The starting design was a 78-residue helical minibinder set against a cupin domain-containing protein from Alcaligenaceae.

Target sequence: MAALRIRQVRLHKKLSLRKLAELAEVSPGLISQVERGLTQPSLDTLRQIARALDTPLFSLLDDNVEQVAVVRQNERMSIQSASGVQYQRVSPGFGSIEMLAGFLPPGGSSVGQRWSHPAEECVLVTEGQLLVDVGDDQHCLQTGDSCYFNSSLPHAYRNPYDKDVRFIVAITPPSY

Starting binder: GRREREANRAVIYLARLLIREVRRHPHRFSGRGVRDLAKRVLNKVAFRYRFSPEERNAELKELIEVAEEALEHLRRRR

A model of the two together, with the target as the first chain:
Amino acid sequence: MAALRIRQVRLHKKLSLRKLAELAEVSPGLISQVERGLTQPSLDTLRQIARALDTPLFSLLDDNVEQVAVVRQNERMSIQSASGVQYQRVSPGFGSIEMLAGFLPPGGSSVGQRWSHPAEECVLVTEGQLLVDVGDDQHCLQTGDSCYFNSSLPHAYRNPYDKDVRFIVAITPPSY
Amino acid sequence: GRREREANRAVIYLARLLIREVRRHPHRFSGRGVRDLAKRVLNKVAFRYRFSPEERNAELKELIEVAEEALEHLRRRR
Repeated sequence: MAALRIRQVRLHKKLSLRKLAELAEVSPGLISQVERGLTQPSLDTLRQIARALDTPLFSLLDDNVEQVAVVRQNERMSIQSASGVQYQRVSPGFGSIEMLAGFLPPGGSSVGQRWSHPAEECVLVTEGQLLVDVGDDQHCLQTGDSCYFNSSLPHAYRNPYDKDVRFIVAITPPSY
Repeated sequence: GRREREANRAVIYLARLLIREVRRHPHRFSGRGVRDLAKRVLNKVAFRYRFSPEERNAELKELIEVAEEALEHLRRRR
């Protein structure tokens, strides 16, 4: 969550964490976690903070000023899943494009049940084999193969094979 | 909990998406157009995270407000 500008605005207005927390009626720990990108508060909470900063909420959320962002491999955010897929976000967490690095061990699946969301999605297999369920069809992808689909169709990524699979998913708009 | 944090992340993204669309195309949006877009993008997130009607309405209100604020700001500068 590096895109929130709260720290920058707070320091410009010469407010301490404690004073901002007091004005916004939240804990100083919450302000610290939000500024460091360690938590995701509600929009209502972000509006309280924006009001305390005397700054419009949209301007704290606007990512128009950040044109270039590098995500180093050791800085990727891990996205935990109950179904066994391991995702790391390789994109910066803002913008219209979300890219995930996916890993599934033998027998793994991206979801317990098939999933759908309002997006377009393209998966590229970088190592191993991946079975892609989309709608009523199944597509087996080898290393180097890709599959584009409308994410509104029920879909799942599965590895029914005997070796690990690694893949990249590009999604727009971001869904994770 | 974790569900709540993930839902908040998704809604924050929707807010950013709306701000970016308004900034990119300020003359294409009316107030009704902004409200309609906010409803459409929130519906999928609300379904995914099992929002109650009250939760959905609260988030929708916040999304509309942030997008309308952005639109009003851009129109005043023109």

The binder's first and third helices covered a hydrophobic patch formed by target Leu43, Leu46, Leu57, Phe58 and Leu61. Around it, binder Asn8 met the target loop at Gln40, binder Arg23 paired with target Asp62, and glutamates on the third helix faced target Arg47.

All structures and effects came from computational prediction, and nothing was measured in a laboratory. Each variant was made from, and compared with, the best design so far, called the template. Residues below belong to the binder unless marked as the target's.

## Variant 1: Pro26Ala + Glu62Gln

Pro26, in the first helix, had no lasting target contact. Glu62, in the third, touched target Leu43 and paired with target Arg47, but lay near the negatively charged target Asp44. The changes were predicted to boost binding, and this variant became the template. Gln62 kept the leucine contact and hydrogen-bonded to the arginine, while Ala26 remained off the interface. A neutral amide plausibly relieved the repulsion, although neither change was tested alone.

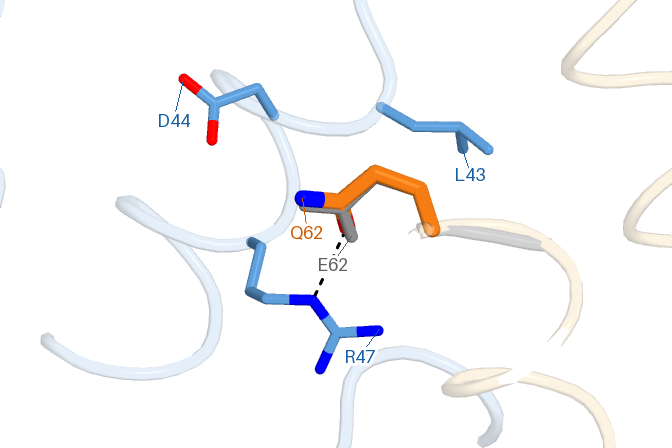
Glu62Gln beside target Leu43, Asp44 and Arg47, with the old side chain gray, the new one orange and target residues blue. Here and below, any dashes link polar atoms that lie close in one sampled model; the description keeps to bonds found in a majority of the models.

## Variant 2: Ile19Val + Val66Ile

Ile19, in the first helix, rested on target Phe58, Leu61 and Asp62, and Val66, in the third, on target Leu57, Phe58 and Leu61. Predicted affinity was essentially unchanged, so the template stayed. In a shifted pose, Val19 no longer reached target Asp62, while Ile66 added target Leu43. Removing a carbon at one site may have offset adding one at the other.

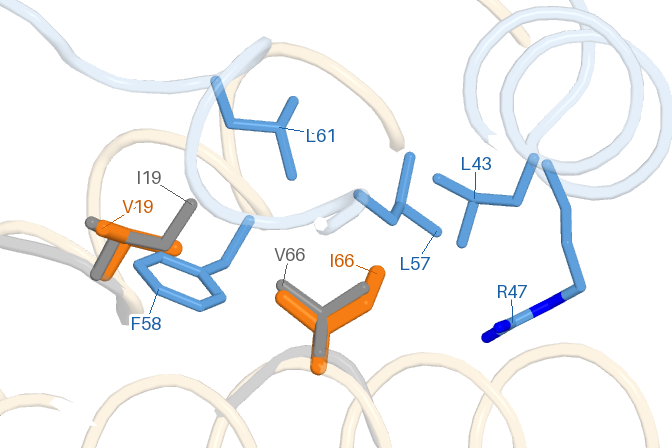
Ile19Val and Val66Ile among target Leu43, Arg47, Leu57, Phe58 and Leu61.

## Variant 3: Arg16Lys + Glu59Arg

Arg16, in the first helix, touched target Met1 and Leu61 and hydrogen-bonded to the latter's backbone; Glu59 only grazed target Leu43. The predicted effect was negative. The binder shifted, and Lys16 traded the backbone bond for a salt bridge to target Asp63, which Arg20 lost. Arg59 made no lasting contact. Lysine may simply have displaced an existing charge pair at the cost of a hydrogen bond.

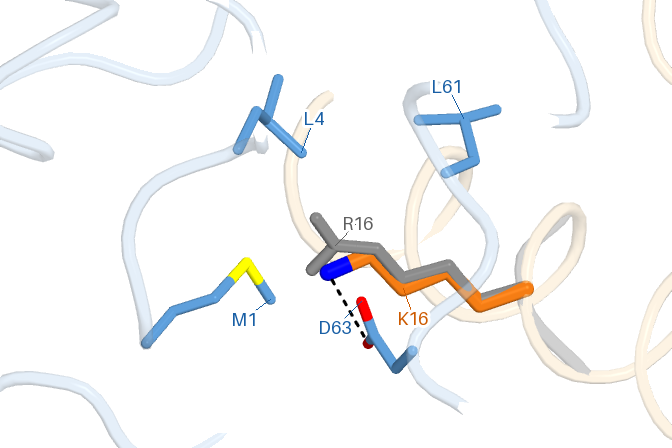
Arg16Lys near target Met1, Leu4, Leu61 and Asp63.

## Variant 4: Ala15Met + Glu65Met

Ala15 sat against target Leu43, and Glu65 formed a salt bridge with target Arg47. Predicted affinity fell sharply. No reliable pose emerged, so new contacts could not be assigned. Methionine may have been too large for the alanine's space, and losing the charge pair could also have mattered.

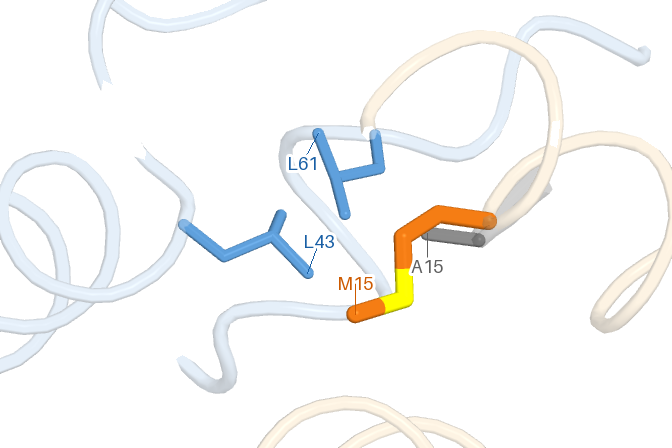
Ala15Met laid onto the template's pose, beside target Leu43 and Leu61.

## Variant 5: Arg9Ala + Arg16Gln

Arg9 lay against target Gln40, while Arg16 touched target Met1 and bonded to the backbone of target Leu61. Replacing both was predicted to be harmless, but brought no gain and was not kept. Ala9 still touched target Gln40, and Gln16 hydrogen-bonded to the backbone of target Ala2, perhaps compensating for the arginine's bond. Elsewhere, Asn8 lost its hold on target Gln40.

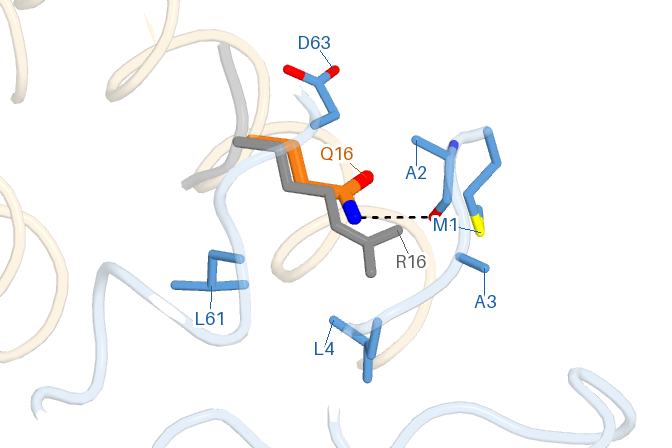
Arg16Gln with target Met1, Ala2, Leu61 and Asp63.

## Variant 6: Ala15Leu + Arg16Val

These neighbors spanned the hydrophobic patch, Ala15 touching target Leu43 and Arg16 reaching target Met1 and Leu61. The pair of changes was predicted to be very harmful. Both new side chains settled on target Leu61 in a shifted pose, and the hydrogen bonds from positions 8 and 16 disappeared. Bulk at position 15 may have pushed the helix aside, and valine's side chain cannot hydrogen-bond.

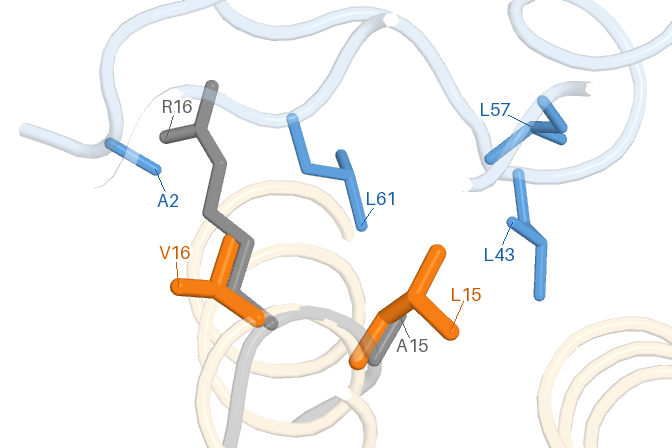
Ala15Leu and Arg16Val near target Ala2, Leu43, Leu57 and Leu61.

## Variant 7: Asn8Gln + Arg23Leu

Asn8 fitted against target Gln40, Pro41 and Ser42, bonding to the backbone of the first. Arg23 paired with target Asp62 and touched target Asn64. Predicted affinity decreased. The binder moved, leaving Gln8 with only target Ser42 and Leu23 against target Asp62 without a complementary charge. Either a poorer fit to the loop or the missing salt bridge could have been responsible.

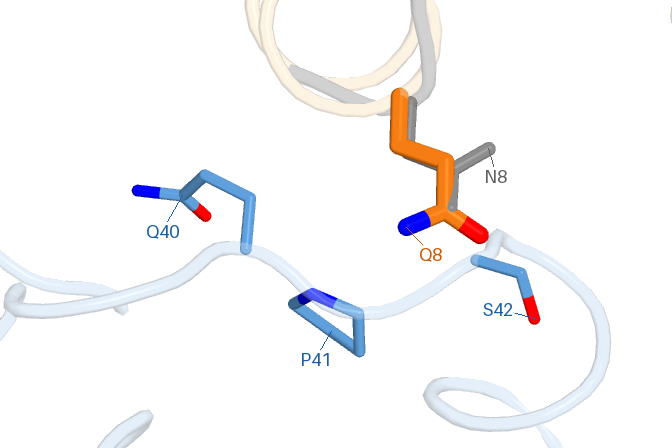
Asn8Gln at target Gln40, Pro41 and Ser42.

## Variant 8: Asn8Leu + Ala15Gly

Asn8 hydrogen-bonded to the backbone of target Gln40, and the methyl group of Ala15 met target Leu43. The predicted effect was strongly negative, and the binder could not be placed with confidence. Leucine lacks the bonding amide, while glycine removes packing and tends to destabilize helices, so both changes were plausible causes.

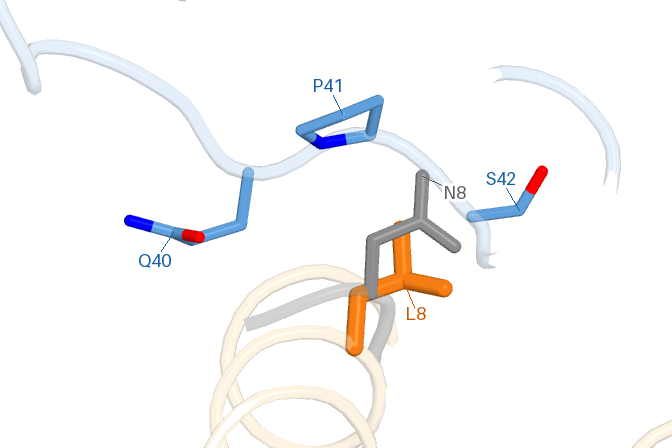
Asn8Leu with target Gln40, Pro41 and Ser42.

## Variant 9: Arg16Gln + Leu74Tyr

Arg16 contacted target Met1 and Leu61, whereas Leu74, late in the third helix, had no stable partner on the target. Predicted affinity rose, and both changes entered the template. Gln16 again bonded to the backbone of target Ala2, and Tyr74 hydrogen-bonded to target Asp62 and Asn64. Since Arg16Gln had brought no gain alongside Arg9Ala, the tyrosine's hydroxyl reaching this polar loop was the likelier contributor, though it was never isolated.

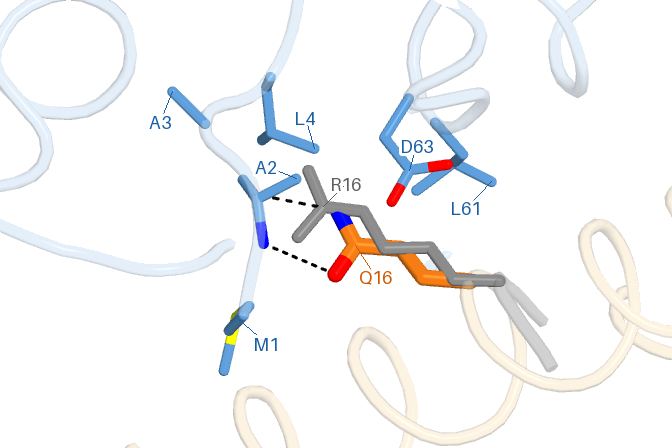
Arg16Gln among target Met1, Ala2, Ala3 and Leu61.

## Variant 10: Glu69Asp + Tyr74Arg

Glu69 paired with target Arg47 and leaned on target Phe58, while Tyr74 bonded to target Asp62 and Asn64. This variant was predicted to diminish binding greatly. The shorter Asp69 kept the phenylalanine contact but lost the salt bridge, and Arg74 found no steady partner despite the acidic loop nearby. Opposite charge alone apparently could not replace the placement of a hydroxyl on a rigid ring, although the two losses were not separated.

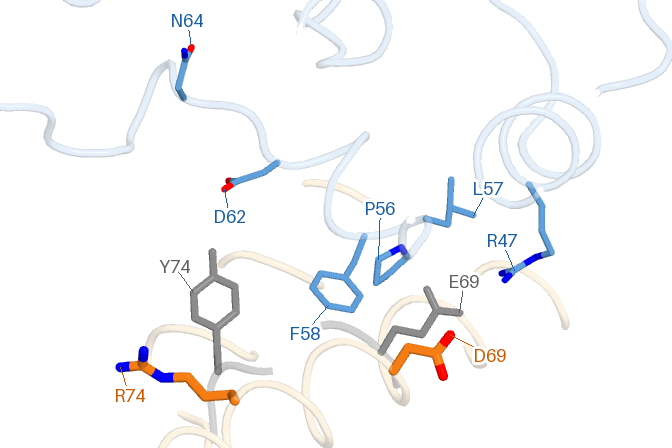
Glu69Asp and Tyr74Arg with target Arg47, Phe58, Asp62 and Asn64.

## Variant 11: Tyr13Glu + Val66Ile

Tyr13, in the first helix, touched target Met1, and Val66 sat on target Leu57, Phe58 and Leu61. The combination was predicted to be helpful and became the template. Glu13 kept the methionine contact, while Ile66 added target Leu43 to the valine's partners. Fuller packing of the patch was a reasonable explanation, this time with Ile19 intact, but a contribution from Glu13 could not be excluded.

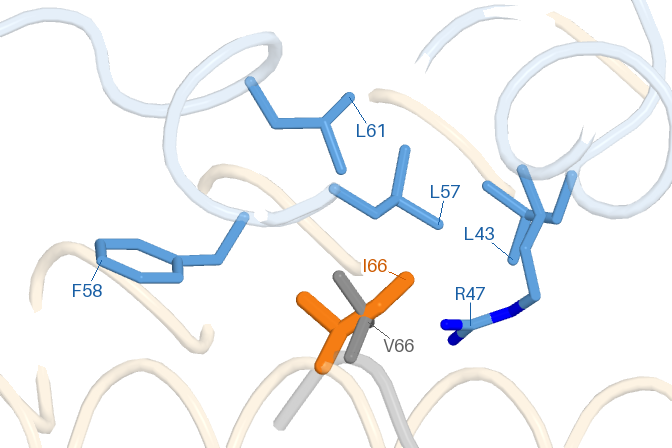
Val66Ile among target Leu43, Arg47, Leu57, Phe58 and Leu61.

## Variant 12: Glu69Ala + His73Tyr

Both third-helix residues lay against target Phe58, and Glu69 also paired with target Arg47. The predicted effect was neutral, leaving the template as it was. Ala69 and Tyr73 both retained the phenylalanine contact. Unless the tyrosine compensated, the lost salt bridge was dispensable, which would point toward position 74 as the larger problem in variant 10.

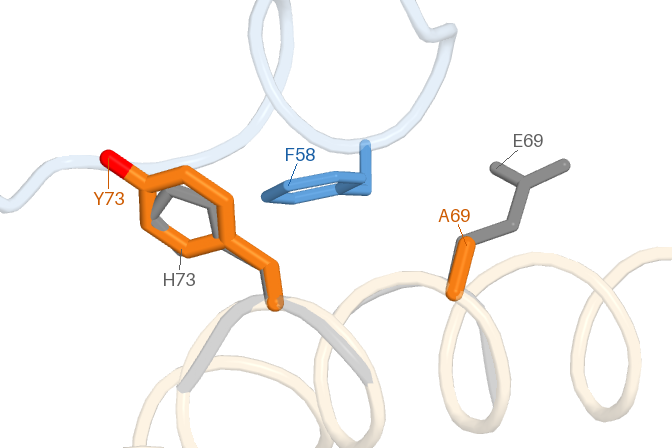
Glu69Ala and His73Tyr beside target Phe58.

## Variant 13: Arg23Gly + Arg77Met

In this template, Arg23 formed salt bridges with target Asp62 and Asp63 and touched target Asn64; Arg77, near the binder's end, made no lasting contact. Predicted affinity fell. Neither new residue engaged the target, and Arg20 stopped packing against target Asp63. Losing the arginine at the acidic loop was the likeliest cause, perhaps compounded by glycine's flexibility.

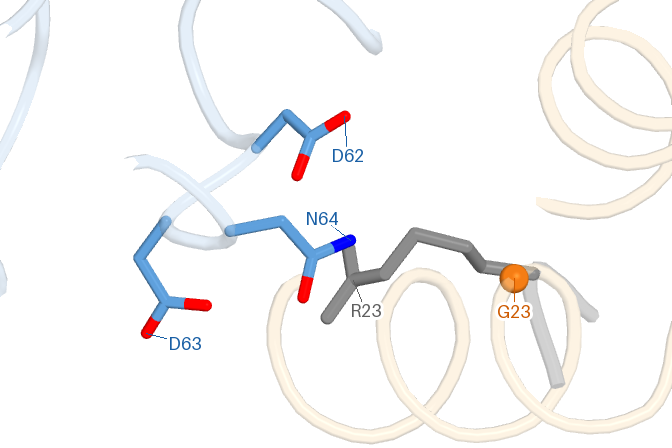
Arg23Gly opposite target Asp62, Asp63 and Asn64.

## Variant 14: Leu63Tyr + Ala70Val

Along the third helix, Leu63 met target Leu43 and Ala70 met target Phe58. Enlarging both was predicted to be harmful. Each new residue kept the same partner, while the hydrogen bond from Gln16 moved from target Ala2 to target Ala3. Crowding was possible, but the contacts did not clearly explain the result.

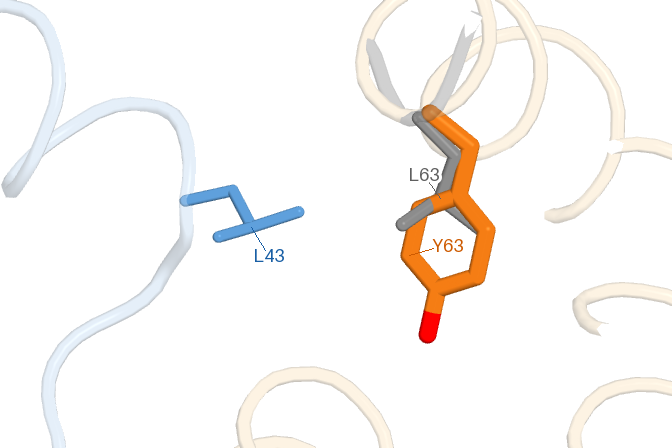
Leu63Tyr against target Leu43.

## Variant 15: Ile19Arg + Arg23His

Ile19 covered target Phe58, Leu61 and Asp62, a helical turn from where Arg23 paired with target Asp62 and Asp63. The changes were predicted to diminish binding. Arg19 kept the isoleucine's partners and took over the salt bridges, but His23 disengaged and Asn8 lost target Gln40. The positive charge seemed better placed at position 23 than over the hydrophobic patch.

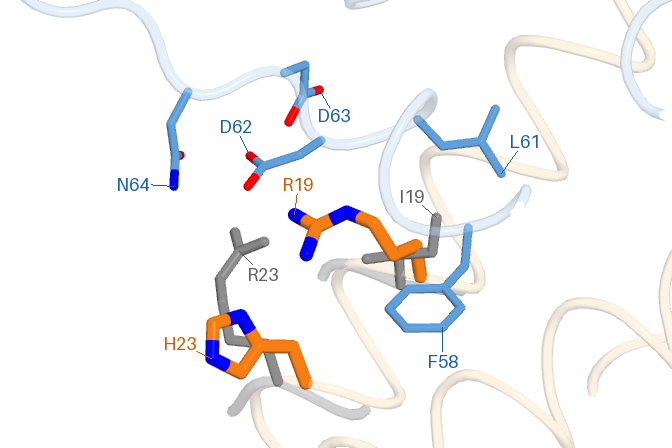
Ile19Arg and Arg23His with target Phe58, Leu61, Asp62, Asp63 and Asn64.

## Variant 16: Gln62Arg + Arg77Phe

Gln62 touched target Leu43 and hydrogen-bonded to both target Asp44 and target Arg47, while Arg77 lay outside the interface. Here predicted affinity decreased. Arg62 gained a salt bridge to the aspartate but lost the bond to the arginine, and Phe77 found no partner. Together with variant 1, this suggested that a neutral amide suited a site between opposite charges better than either charge did.

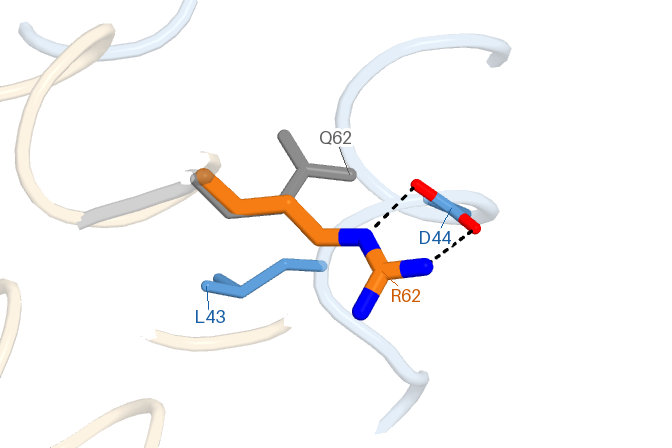
Gln62Arg beside target Leu43 and Asp44.

## Variant 17: Ile19Gln + Arg23His

Ile19 supplied nonpolar contact with target Phe58 and Leu61, and Arg23 held target Asp62 and Asp63. Predicted affinity fell steeply. Gln19 touched target Phe58 and bonded to its backbone but left target Leu61, and His23 again made no lasting contact. Unlike the arginine in variant 15, glutamine could not recover the salt bridges, which probably contributed to the larger penalty.

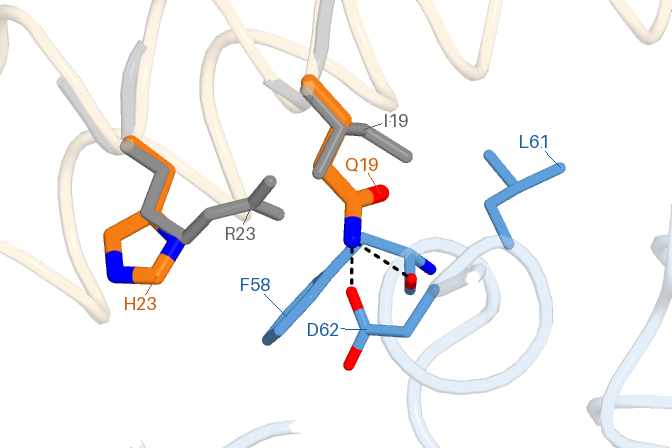
Ile19Gln and Arg23His near target Phe58, Leu61 and Asp62.

## Variant 18: Ile19Asp + Glu65Ile

Ile19 rested on target Phe58, Leu61 and Asp62, and Glu65 paired with target Arg47. The predicted effect was large and negative. In a shifted pose, Asp19 scarcely reached the patch, and Ile65 touched the arginine without a salt bridge. A short acid was probably ill suited to a nonpolar surface beside an acidic loop, though the change at position 65 may have shared the blame.

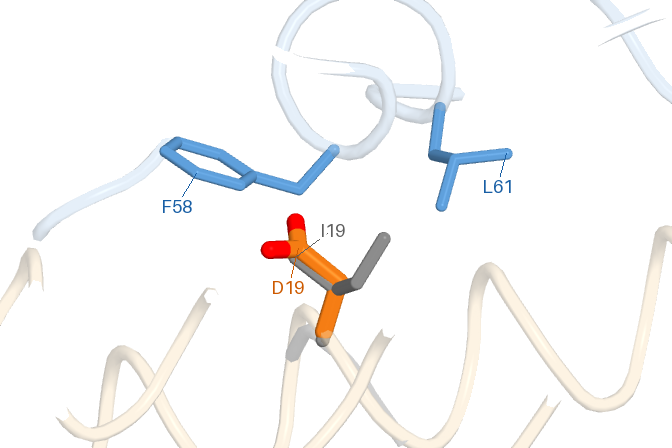
Ile19Asp with target Phe58 and Leu61.

## The resulting design and the target's preferences

The best design overall was variant 11, carrying Tyr13Glu + Arg16Gln + Pro26Ala + Glu62Gln + Val66Ile + Leu74Tyr. Its interface was confidently modelled, and it was predicted to bind far better than the starting design.

Final binder: GRREREANRAVIELAQLLIREVRRHAHRFSGRGVRDLAKRVLNKVAFRYRFSPEERNAELKQLIEIAEEALEHYRRRR

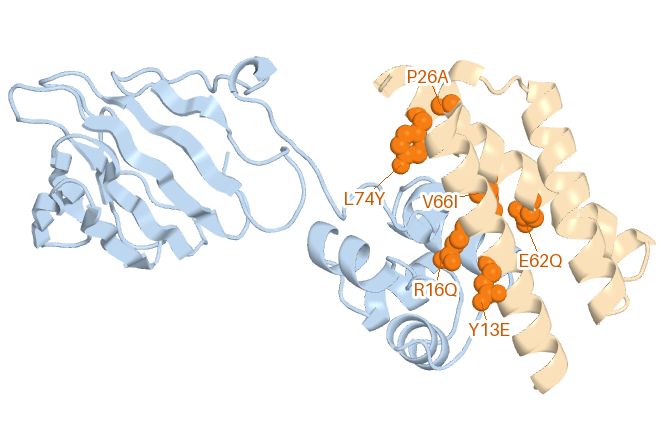
The whole final complex, with the target pale blue, the binder pale orange and side chains that differ from the start as orange spheres.

The predictions favored a closely fitted nonpolar center over the target's leucines and Phe58, supplied by binder Val11, Ile12, Ile19, Leu63, Ile66 and Ala70. Position 19 fared best with a branched hydrocarbon side chain and position 15 with alanine.

At the rim, they favored polar groups matched to their surroundings: Asn8 and Gln16 against the target backbone, neutral Gln62 between target Asp44 and Arg47, Glu65 facing that same arginine, and Arg23 and Tyr74 at the acidic loop around target Asp62. Positions 9, 69 and 73 appeared to tolerate some substitution.

Because changes came in pairs, these single-position preferences remained inferences. Within that limit, the predictions argued against polar or charged residues at position 19, bulk or glycine at 15, either charge at 62, enlarging 63 and 70 together, and giving up Asn8, Arg23, Glu65 or Tyr74.